The target is a MerR family transcriptional regulator from Polaribacter.

Target sequence: MEYNIIASPLANSTYLQNIDYLEMHWSEKEVINFITKVSDIIIILKLSPETFKKWEKDKTIHKVEVLKQITLYYQIATKDVELLLFFNNLQDPNKLNEFLQ

Starting nanobody (both chains are numbered sequentially, with no antibody scheme): QVQLQESGGGLVQAGGSLRLSCAAAGRTYRVAIMGWFRQAPGKEREFVGTMNLIRGDTYYADSVKGRFIISRDNAKNTVYLQMNSLKPEDTAVYYCAAGHELALYNEESYYWGQGTQVTVSS

Here is the predicted structure of the unmutated complex.
């Protein structure tokens, strides 16, 4: 069974915001690395979305480190995987709870 | 910013072949997906095919499978659409599109070219 990927508006905007962050503060190489790792993770999510660990604060949400600076949060439904947020780990961790409530 | 320019459109006889090109410029390292859409007069824009630039995977609409091939030039930011066994119903303006991987799930995130006309006569 292959799951459909759904990207929330927040996932889409934070994906782009993190690309902007990496471009400004790191390098084109880090942008390419981020994009490549997300692509690899999406392949895994389509086939085996339960591979990555659950978030401690809400066990219905899974998380996966894309880069040391950036974590992807997502949820699994019957036939869908919903990408929720690409969180920049250098932000205030309390903002994560605000975004995912 | 990514800018796209299509070329290679024209008039061709049914059964013939045509190759479209799409050159990308700007911050192309931000782009993970490139592909092709088309719009016939009075119809909505329809998907033709895409290539994942990271993995090389291609995906095609059923109406063009086996006839159309997407390829790229590794040395340049250019993708091609080889169109074989063309039919009059392939007549349309063909648009190149580029985006990030999540753009597959939100078409409003694509960068678009200006389009190139393909006309297939019977």
């Amino acid at each position: 069974m292959e799951y459909n990927i759904i990207a929330s508006p927040l996932a889409n905007s934070t994906y782009l915001q993190n690309i902007d962050y990496l471009e400004m503060h790191w390098s084109e190489k880090e942008v390419i690395n981020f994009i490549t790792k997300v692509s690899d993770i999406i392949i895994i999510l389509k086939l085996s979305p339960e591979t990555f660990k659950k978030w401690e604060k809400d066990k219905t949400i899974h998380k996966v480190e894309v880069l040391k600076q950036i974590t992807l949060y997502y949820q699994i439904a019957t036939k869908d995987v919903e990408l929720l947020l690409f969180f920049n780990n250098l932000q205030d961790p309390n903002k994560l709870n605000e975004f995912l409530q | 910013q990514v800018q796209l320019q299509e070329s290679g459109g024209g008039l061709v006889q049914a059964g013939g072949s045509l190759r479209l090109s799409c050159a990308a410029a700007g911050r192309t390292y931000r782009v993970a997906i490139m592909g092709w859409f088309r719009q016939a007069p009075g119809k909505e824009r329809e998907f033709v095919g895409t290539m994942n630039l990271i993995r090389g995977d291609t995906y095609y609409a059923d109406s063009v499978k086996g006839r159309f091939i997407i390829s790229r030039d590794n040395a340049k930011n250019t993708v091609y659409l080889q169109m074989n066994s063309l039919k009059p119903e392939d007549t349309a303006v063909y648009y190149c599109a580029a985006g990030h991987e999540l753009a597959l799930y939100n078409e409003e995130s694509y960068y678009w070219g200006q389009g190139t006309q393909v006309t297939v006569s019977s």

All structures here, and all verdicts on whether a mutation helps, hurts or preserves binding, are computed rather than measured.

## Mutant 1: Tyr29

In the tyrosine 29 to arginine mutant, predicted recognition of the target is poorer than in the starting design, which remains the template. In CDR1, Tyr29 hydrogen bonds to the target's Glu23 and lies against its Glu28, Val31 and Ile32. Arginine only grazes the two glutamates, so a complementary charge seems a poor substitute for a ring that also covers nonpolar surface.

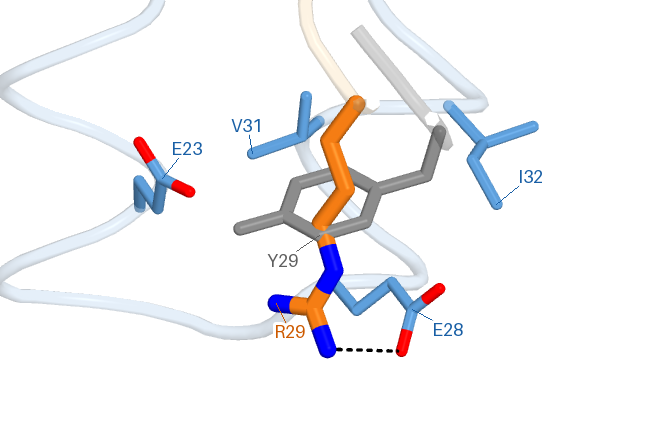
Tyrosine 29 to arginine, with the old side chain gray, the new one orange, and target Glu23, Glu28, Val31 and Ile32 blue. Dashes in these pictures mark polar contacts in a single prediction; the text counts only contacts that most of the models share.

## Mutant 2: Glu101 and Leu102

After glutamate 101 to threonine and leucine 102 to methionine, both in CDR3, the binder is expected to lose affinity relative to the template. Thr101 gives up a hydrogen bond to target Ser39 and contact with Ile42, bonding to Tyr15 instead. Met102 keeps the target's Tyr15 and Leu83 but trades Ala7 for Asn12 and Phe86. Either mutation could be responsible.

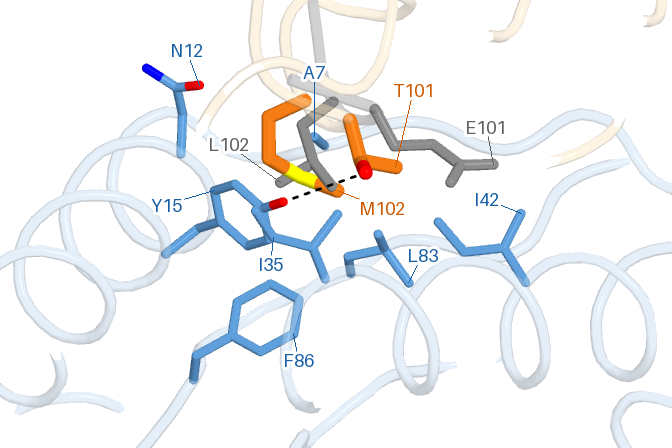
Glutamate 101 to threonine and leucine 102 to methionine, near target Tyr15, Ile42, Leu83 and Phe86.

## Mutant 3: Tyr29

As a result of tyrosine 29 to asparagine, predicted affinity decreases. Asparagine hydrogen bonds to target Glu28 but loses Glu23, Val31 and Ile32. A short polar group apparently cannot span this mixed acidic and hydrophobic patch.

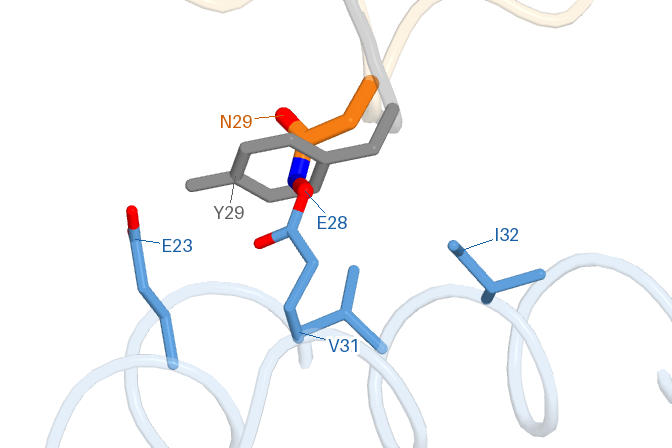
Tyrosine 29 to asparagine, near target Glu23, Glu28, Val31 and Ile32.

## Mutant 4: His100 and Glu101

What histidine 100 to aspartate and glutamate 101 to tyrosine do together is leave predicted binding about as it was. Asp100 keeps target Tyr15 but loses Leu16 and a hydrogen bond to Asn12. Tyr101 loses the bond to target Ser39 while covering Val38, Ser39 and Ile42. Its added packing may offset the losses, but neither mutation is carried forward.

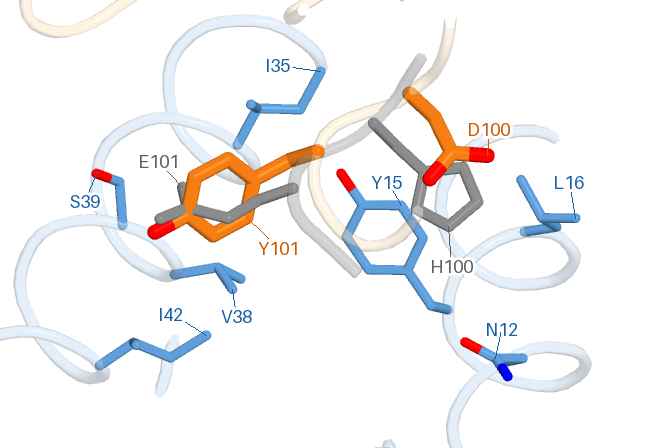
Histidine 100 to aspartate and glutamate 101 to tyrosine, near target Asn12, Tyr15, Val38, Ser39 and Ile42.

## Mutant 5: Tyr105

The tyrosine 105 to asparagine form of the binder is predicted to grip the target more tightly, and becomes the template. This CDR3 tyrosine rests on target Ile5 and Ala7, whereas asparagine makes no lasting contact. Lost packing does not explain a gain; perhaps the smaller residue lets the loop settle better.

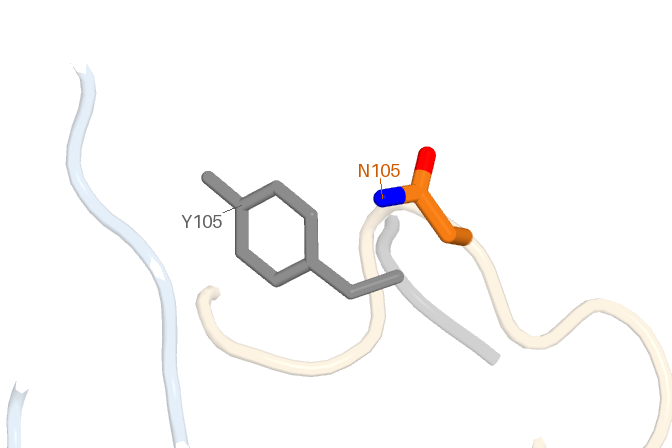
Tyrosine 105 to asparagine, with the old binder laid onto the new pose.

## Mutant 6: Gly99 and Leu104

In the mutant with glycine 99 to tryptophan and leucine 104 to glycine, predicted recognition improves over the template, and both mutations are kept. Neither CDR3 position holds a contact with the target before or after. Moving bulk and flexibility around the loop may reshape it, but the two effects cannot be separated.

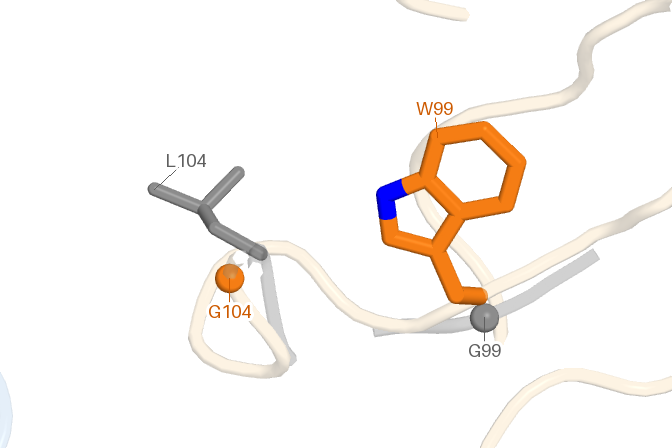
Glycine 99 to tryptophan and leucine 104 to glycine, with no target residue close enough to draw.

## Mutant 7: Gly56

After glycine 56 to aspartate, the binder is expected to roughly match the template in affinity. Neither residue at this CDR2 position engages the target, which probably explains why the added charge matters little. The template keeps glycine.

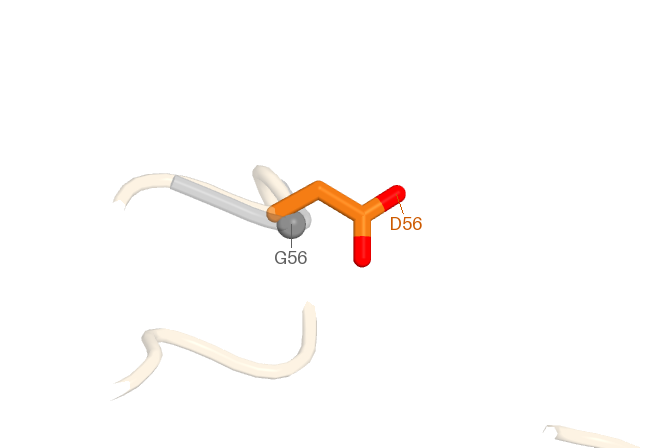
Glycine 56 to aspartate, with no target residue close enough to draw.

## Mutant 8: Tyr29 and Glu101

As a result of tyrosine 29 to arginine and glutamate 101 to isoleucine, predicted affinity falls sharply. Here Arg29 forms a salt bridge with target Glu28 and lies along Glu23, Val31, Ile32 and Ile35, but lacks the tyrosine's hydrogen bond. The binder's Arg30 also loses target Ile19 and its salt bridge to Glu23. Ile101 adds contact with target Tyr15 but cannot hydrogen bond to Ser39. The lost polar links may outweigh the new packing, though the blame cannot be divided.

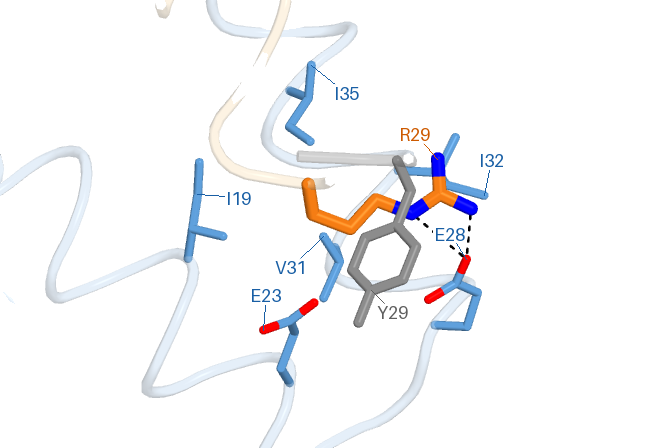
Tyrosine 29 to arginine, near target Glu23, Glu28, Val31, Ile32 and Ile35.

## Mutant 9: Arg27 and Tyr29

What arginine 27 to valine and tyrosine 29 to glutamine do is greatly reduce predicted binding. Valine cannot keep this CDR1 arginine's salt bridge to target Glu23. Glutamine preserves the hydrogen bond to Glu23 and contact with Val31, but loses the target's Glu28 and Ile32. That bond is evidently not enough when charge pairing and ring packing go together.

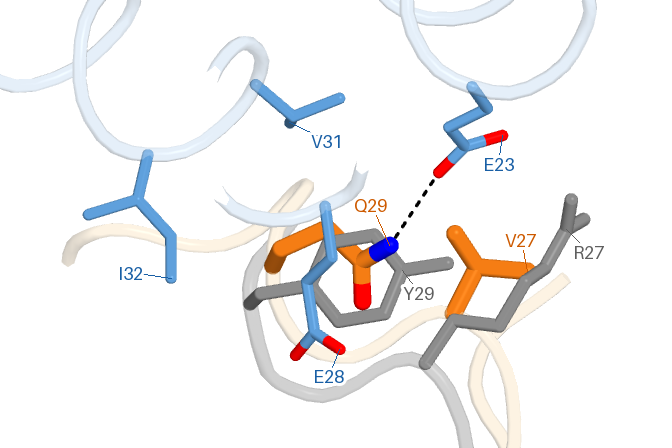
Arginine 27 to valine and tyrosine 29 to glutamine, near target Glu23, Glu28, Val31 and Ile32.

## Mutant 10: Arg55 and Leu102

The form with arginine 55 to isoleucine and leucine 102 to serine is predicted to grip far less tightly. In the template, Arg55 of CDR2 pairs with target Asp40, hydrogen bonds to Ser39 and leans on Ile43. Leu102 sits against target Tyr15, Leu83 and Phe86, its backbone bonded to Asn12. The mutant has no reliable modelled pose, so its contacts are unknown, but it plausibly removes two anchors at once.

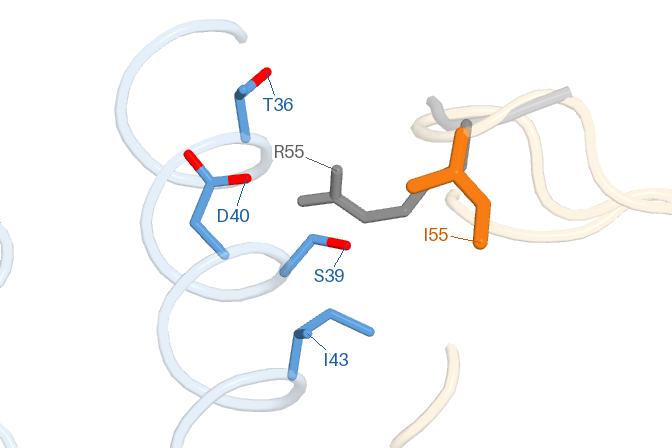
Arginine 55 to isoleucine, with the mutant laid onto the earlier pose near target Thr36, Ser39, Asp40 and Ile43.

## Mutant 11: Leu102

In the leucine 102 to proline mutant, predicted recognition is poorer than in the template. Proline retains target Tyr15 but loses Leu83, Phe86 and the backbone hydrogen bond to Asn12. Its ring has less reach than leucine and constrains the backbone, and both may contribute.

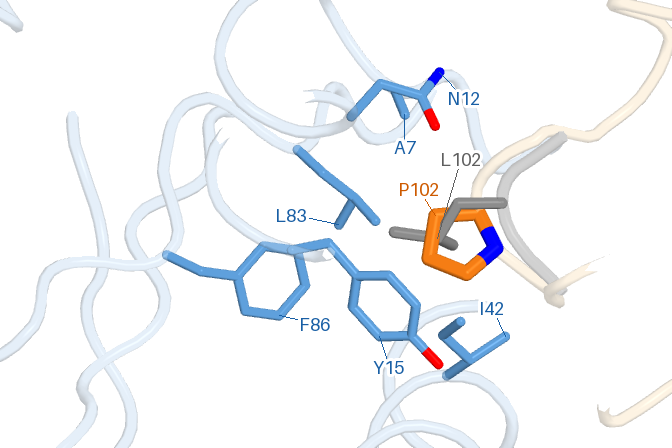
Leucine 102 to proline, near target Asn12, Tyr15, Leu83 and Phe86.

## Mutant 12: His100

After histidine 100 to tyrosine, expected affinity is on a par with the template, which keeps histidine. Both rings lie against target Tyr15 and Leu16, suggesting that either suits this surface. Tyrosine also touches and hydrogen bonds to target Asn12, with no evident benefit.

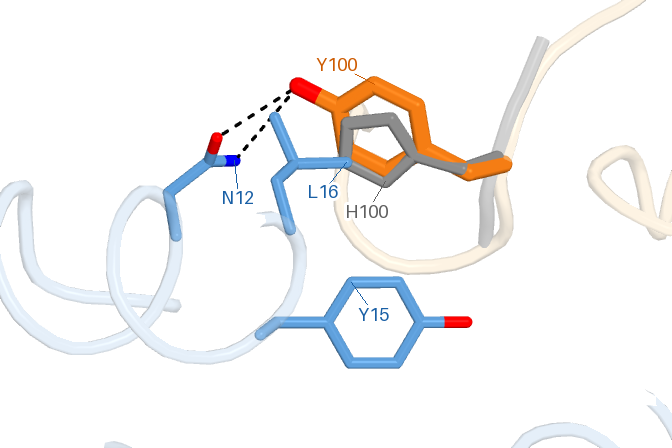
Histidine 100 to tyrosine, near target Asn12, Tyr15 and Leu16.

## Mutant 13: Leu102

As a result of leucine 102 to glycine, predicted affinity drops steeply. Glycine merely brushes the target's pocket around Tyr15, Leu83 and Phe86, and the backbone bond to Asn12 disappears. The likely cost is a hydrophobic hollow left unfilled.

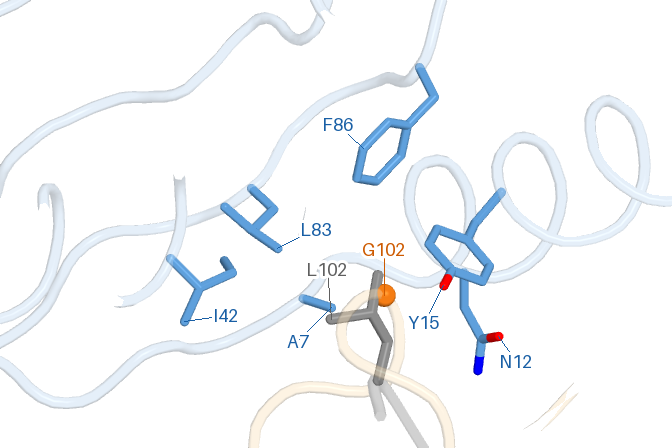
Leucine 102 to glycine, near target Ala7, Asn12, Tyr15, Leu83 and Phe86.

## Mutant 14: Ile33

What isoleucine 33 to phenylalanine does is boost predicted binding, and this mutant becomes the template. Neither side chain at this CDR1 position stays in contact with the target. Elsewhere, the binder's Leu102 picks up target Ala11, while its Glu101 lets go of target Ser39. The larger ring may act indirectly, nudging CDR3 so that the leucine seats better.

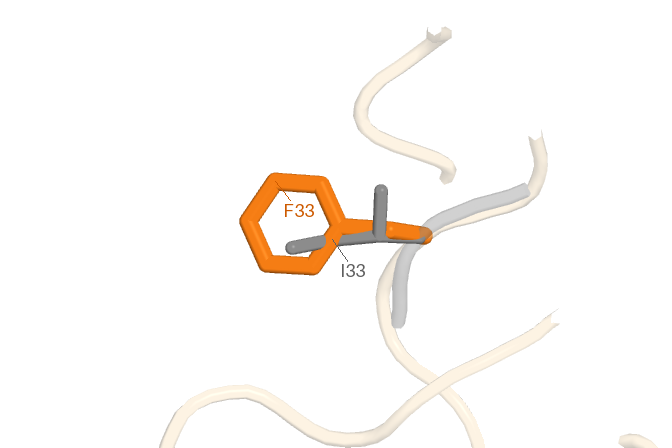
Isoleucine 33 to phenylalanine, with no target residue close enough to draw.

## Mutant 15: His100

The histidine 100 to arginine form is predicted to grip the target much less tightly. Arginine still lies against target Tyr15 and Leu16, and the only contact lost is between binder Leu102 and target Ala11. That hardly explains so large a drop, though a long cationic side chain may suit this largely nonpolar spot poorly.

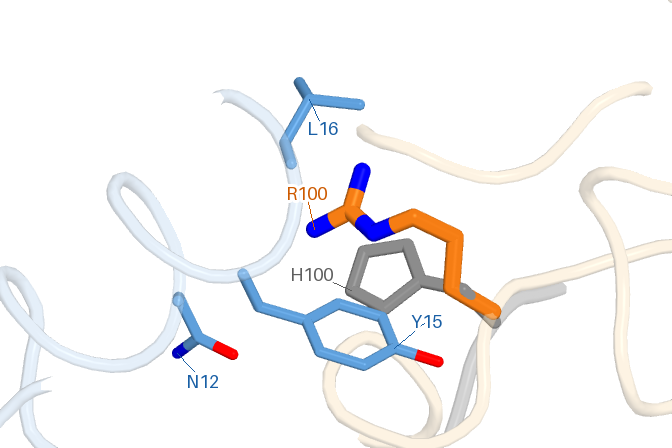
Histidine 100 to arginine, near target Asn12, Tyr15 and Leu16.

## Mutant 16: Leu102

In the leucine 102 to lysine mutant, predicted recognition is far poorer than in the template. Leucine contacts target Ala7, Ala11, Tyr15, Leu83 and Phe86; lysine keeps no stable contact, and the binder shifts its pose. Burying a charge among these residues is probably too costly.

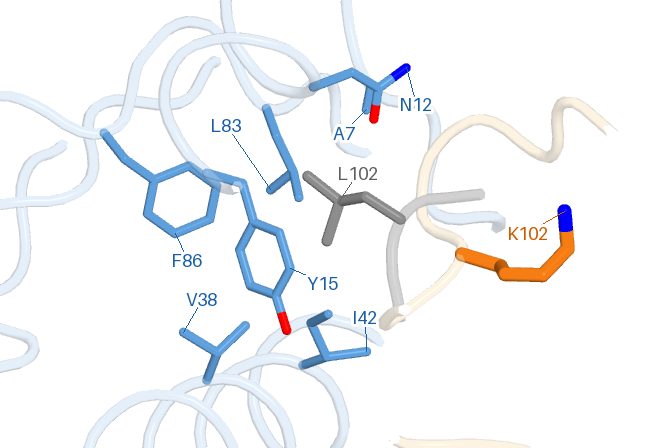
Leucine 102 to lysine, near target Ala7, Tyr15, Leu83 and Phe86.

## Mutant 17: Tyr29

After tyrosine 29 to lysine, the binder is expected to lose affinity. Lysine forms a salt bridge with target Glu28 and touches Ile32, but gives up Glu23 and Val31. The binder's Arg30 also loses target Ile19 and its salt bridge to Glu23. As with arginine, positive charge here appears to rearrange the neighboring contacts without replacing what the ring provides.

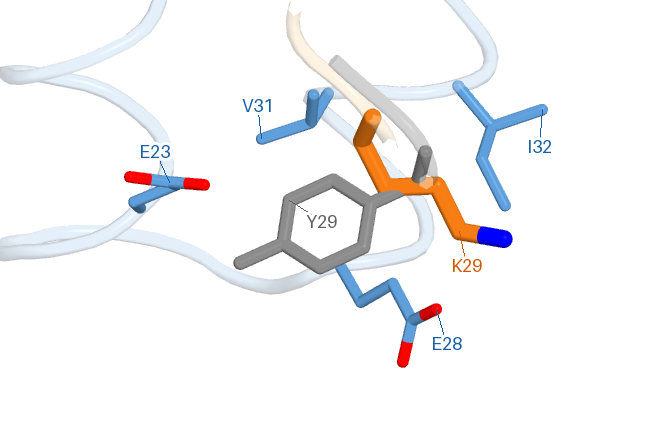
Tyrosine 29 to lysine, near target Glu23, Glu28, Val31 and Ile32.

## Mutant 18: Leu102

As a result of leucine 102 to serine, predicted affinity decreases greatly. Serine hydrogen bonds to target Asn12 and touches Tyr15, but loses Ala7, Ala11, Leu83 and Phe86. Since a bond to Asn12 survives, the missing hydrophobic bulk is the likelier cause.

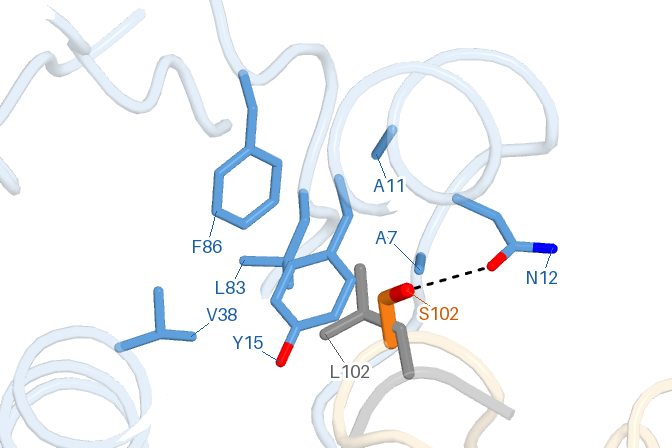
Leucine 102 to serine, near target Ala7, Ala11, Asn12, Tyr15, Leu83 and Phe86.

## Mutant 19: Arg55

What arginine 55 to serine does is reduce predicted binding. Serine loses the salt bridge to target Asp40, the hydrogen bond to Ser39 and the contact with Ile43, and the binder's Ile54 slips off target Ile35. Binder Glu101 regains its bond to target Ser39, but this apparently cannot replace arginine's reach and charge.

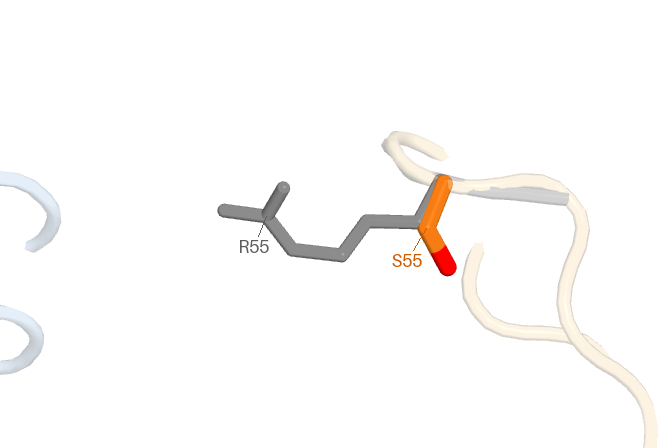
Arginine 55 to serine, with the old binder laid onto the new pose.

## The resulting design

The best design is mutant 14, which carries isoleucine 33 to phenylalanine, glycine 99 to tryptophan, leucine 104 to glycine and tyrosine 105 to asparagine. It is predicted to bind far better than the starting nanobody, with a confidently modelled interface.

Final sequence: QVQLQESGGGLVQAGGSLRLSCAAAGRTYRVAFMGWFRQAPGKEREFVGTMNLIRGDTYYADSVKGRFIISRDNAKNTVYLQMNSLKPEDTAVYYCAAWHELAGNNEESYYWGQGTQVTVSS

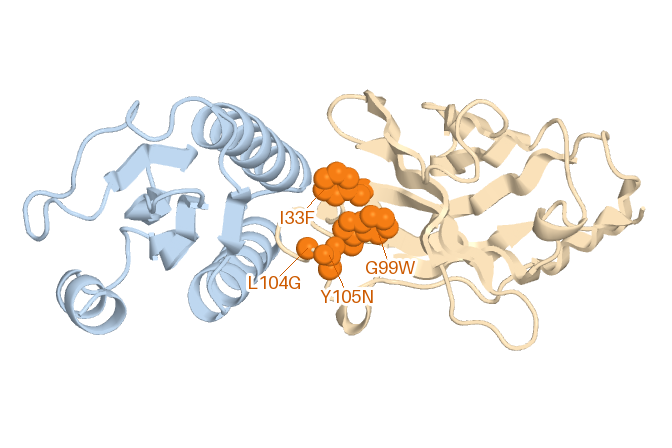
The final complex, with the target pale blue, the binder pale orange and the side chains that differ from the start as orange spheres.

## What the target wants

The predictions favor a bulky aliphatic residue at binder position 102, where leucine fills the pocket between the target's helical Ala11 and Tyr15 and its strand residues Ala7, Leu83 and Phe86. Small, polar, charged and proline replacements all fare worse. At binder position 29 they favor tyrosine, which both bonds to target Glu23 and covers Val31 and Ile32; positive charge and amides are best avoided there.

Positive charge is favored at binder position 55, facing target Asp40. The binder's Arg27 and Arg30 also pair with target Glu23, Arg30 with Asp20 too, and its Ile54 covers target Ile35 and Thr36, though none of these three is mutated on its own. Binder position 100 accepts histidine or tyrosine against target Tyr15 and Leu16, but not arginine. Position 101, beside target Ile42, has no clear preference established.

None of the retained mutations makes a lasting contact with the target. The predictions thus favor keeping the anchors intact and tuning the loop residues around them.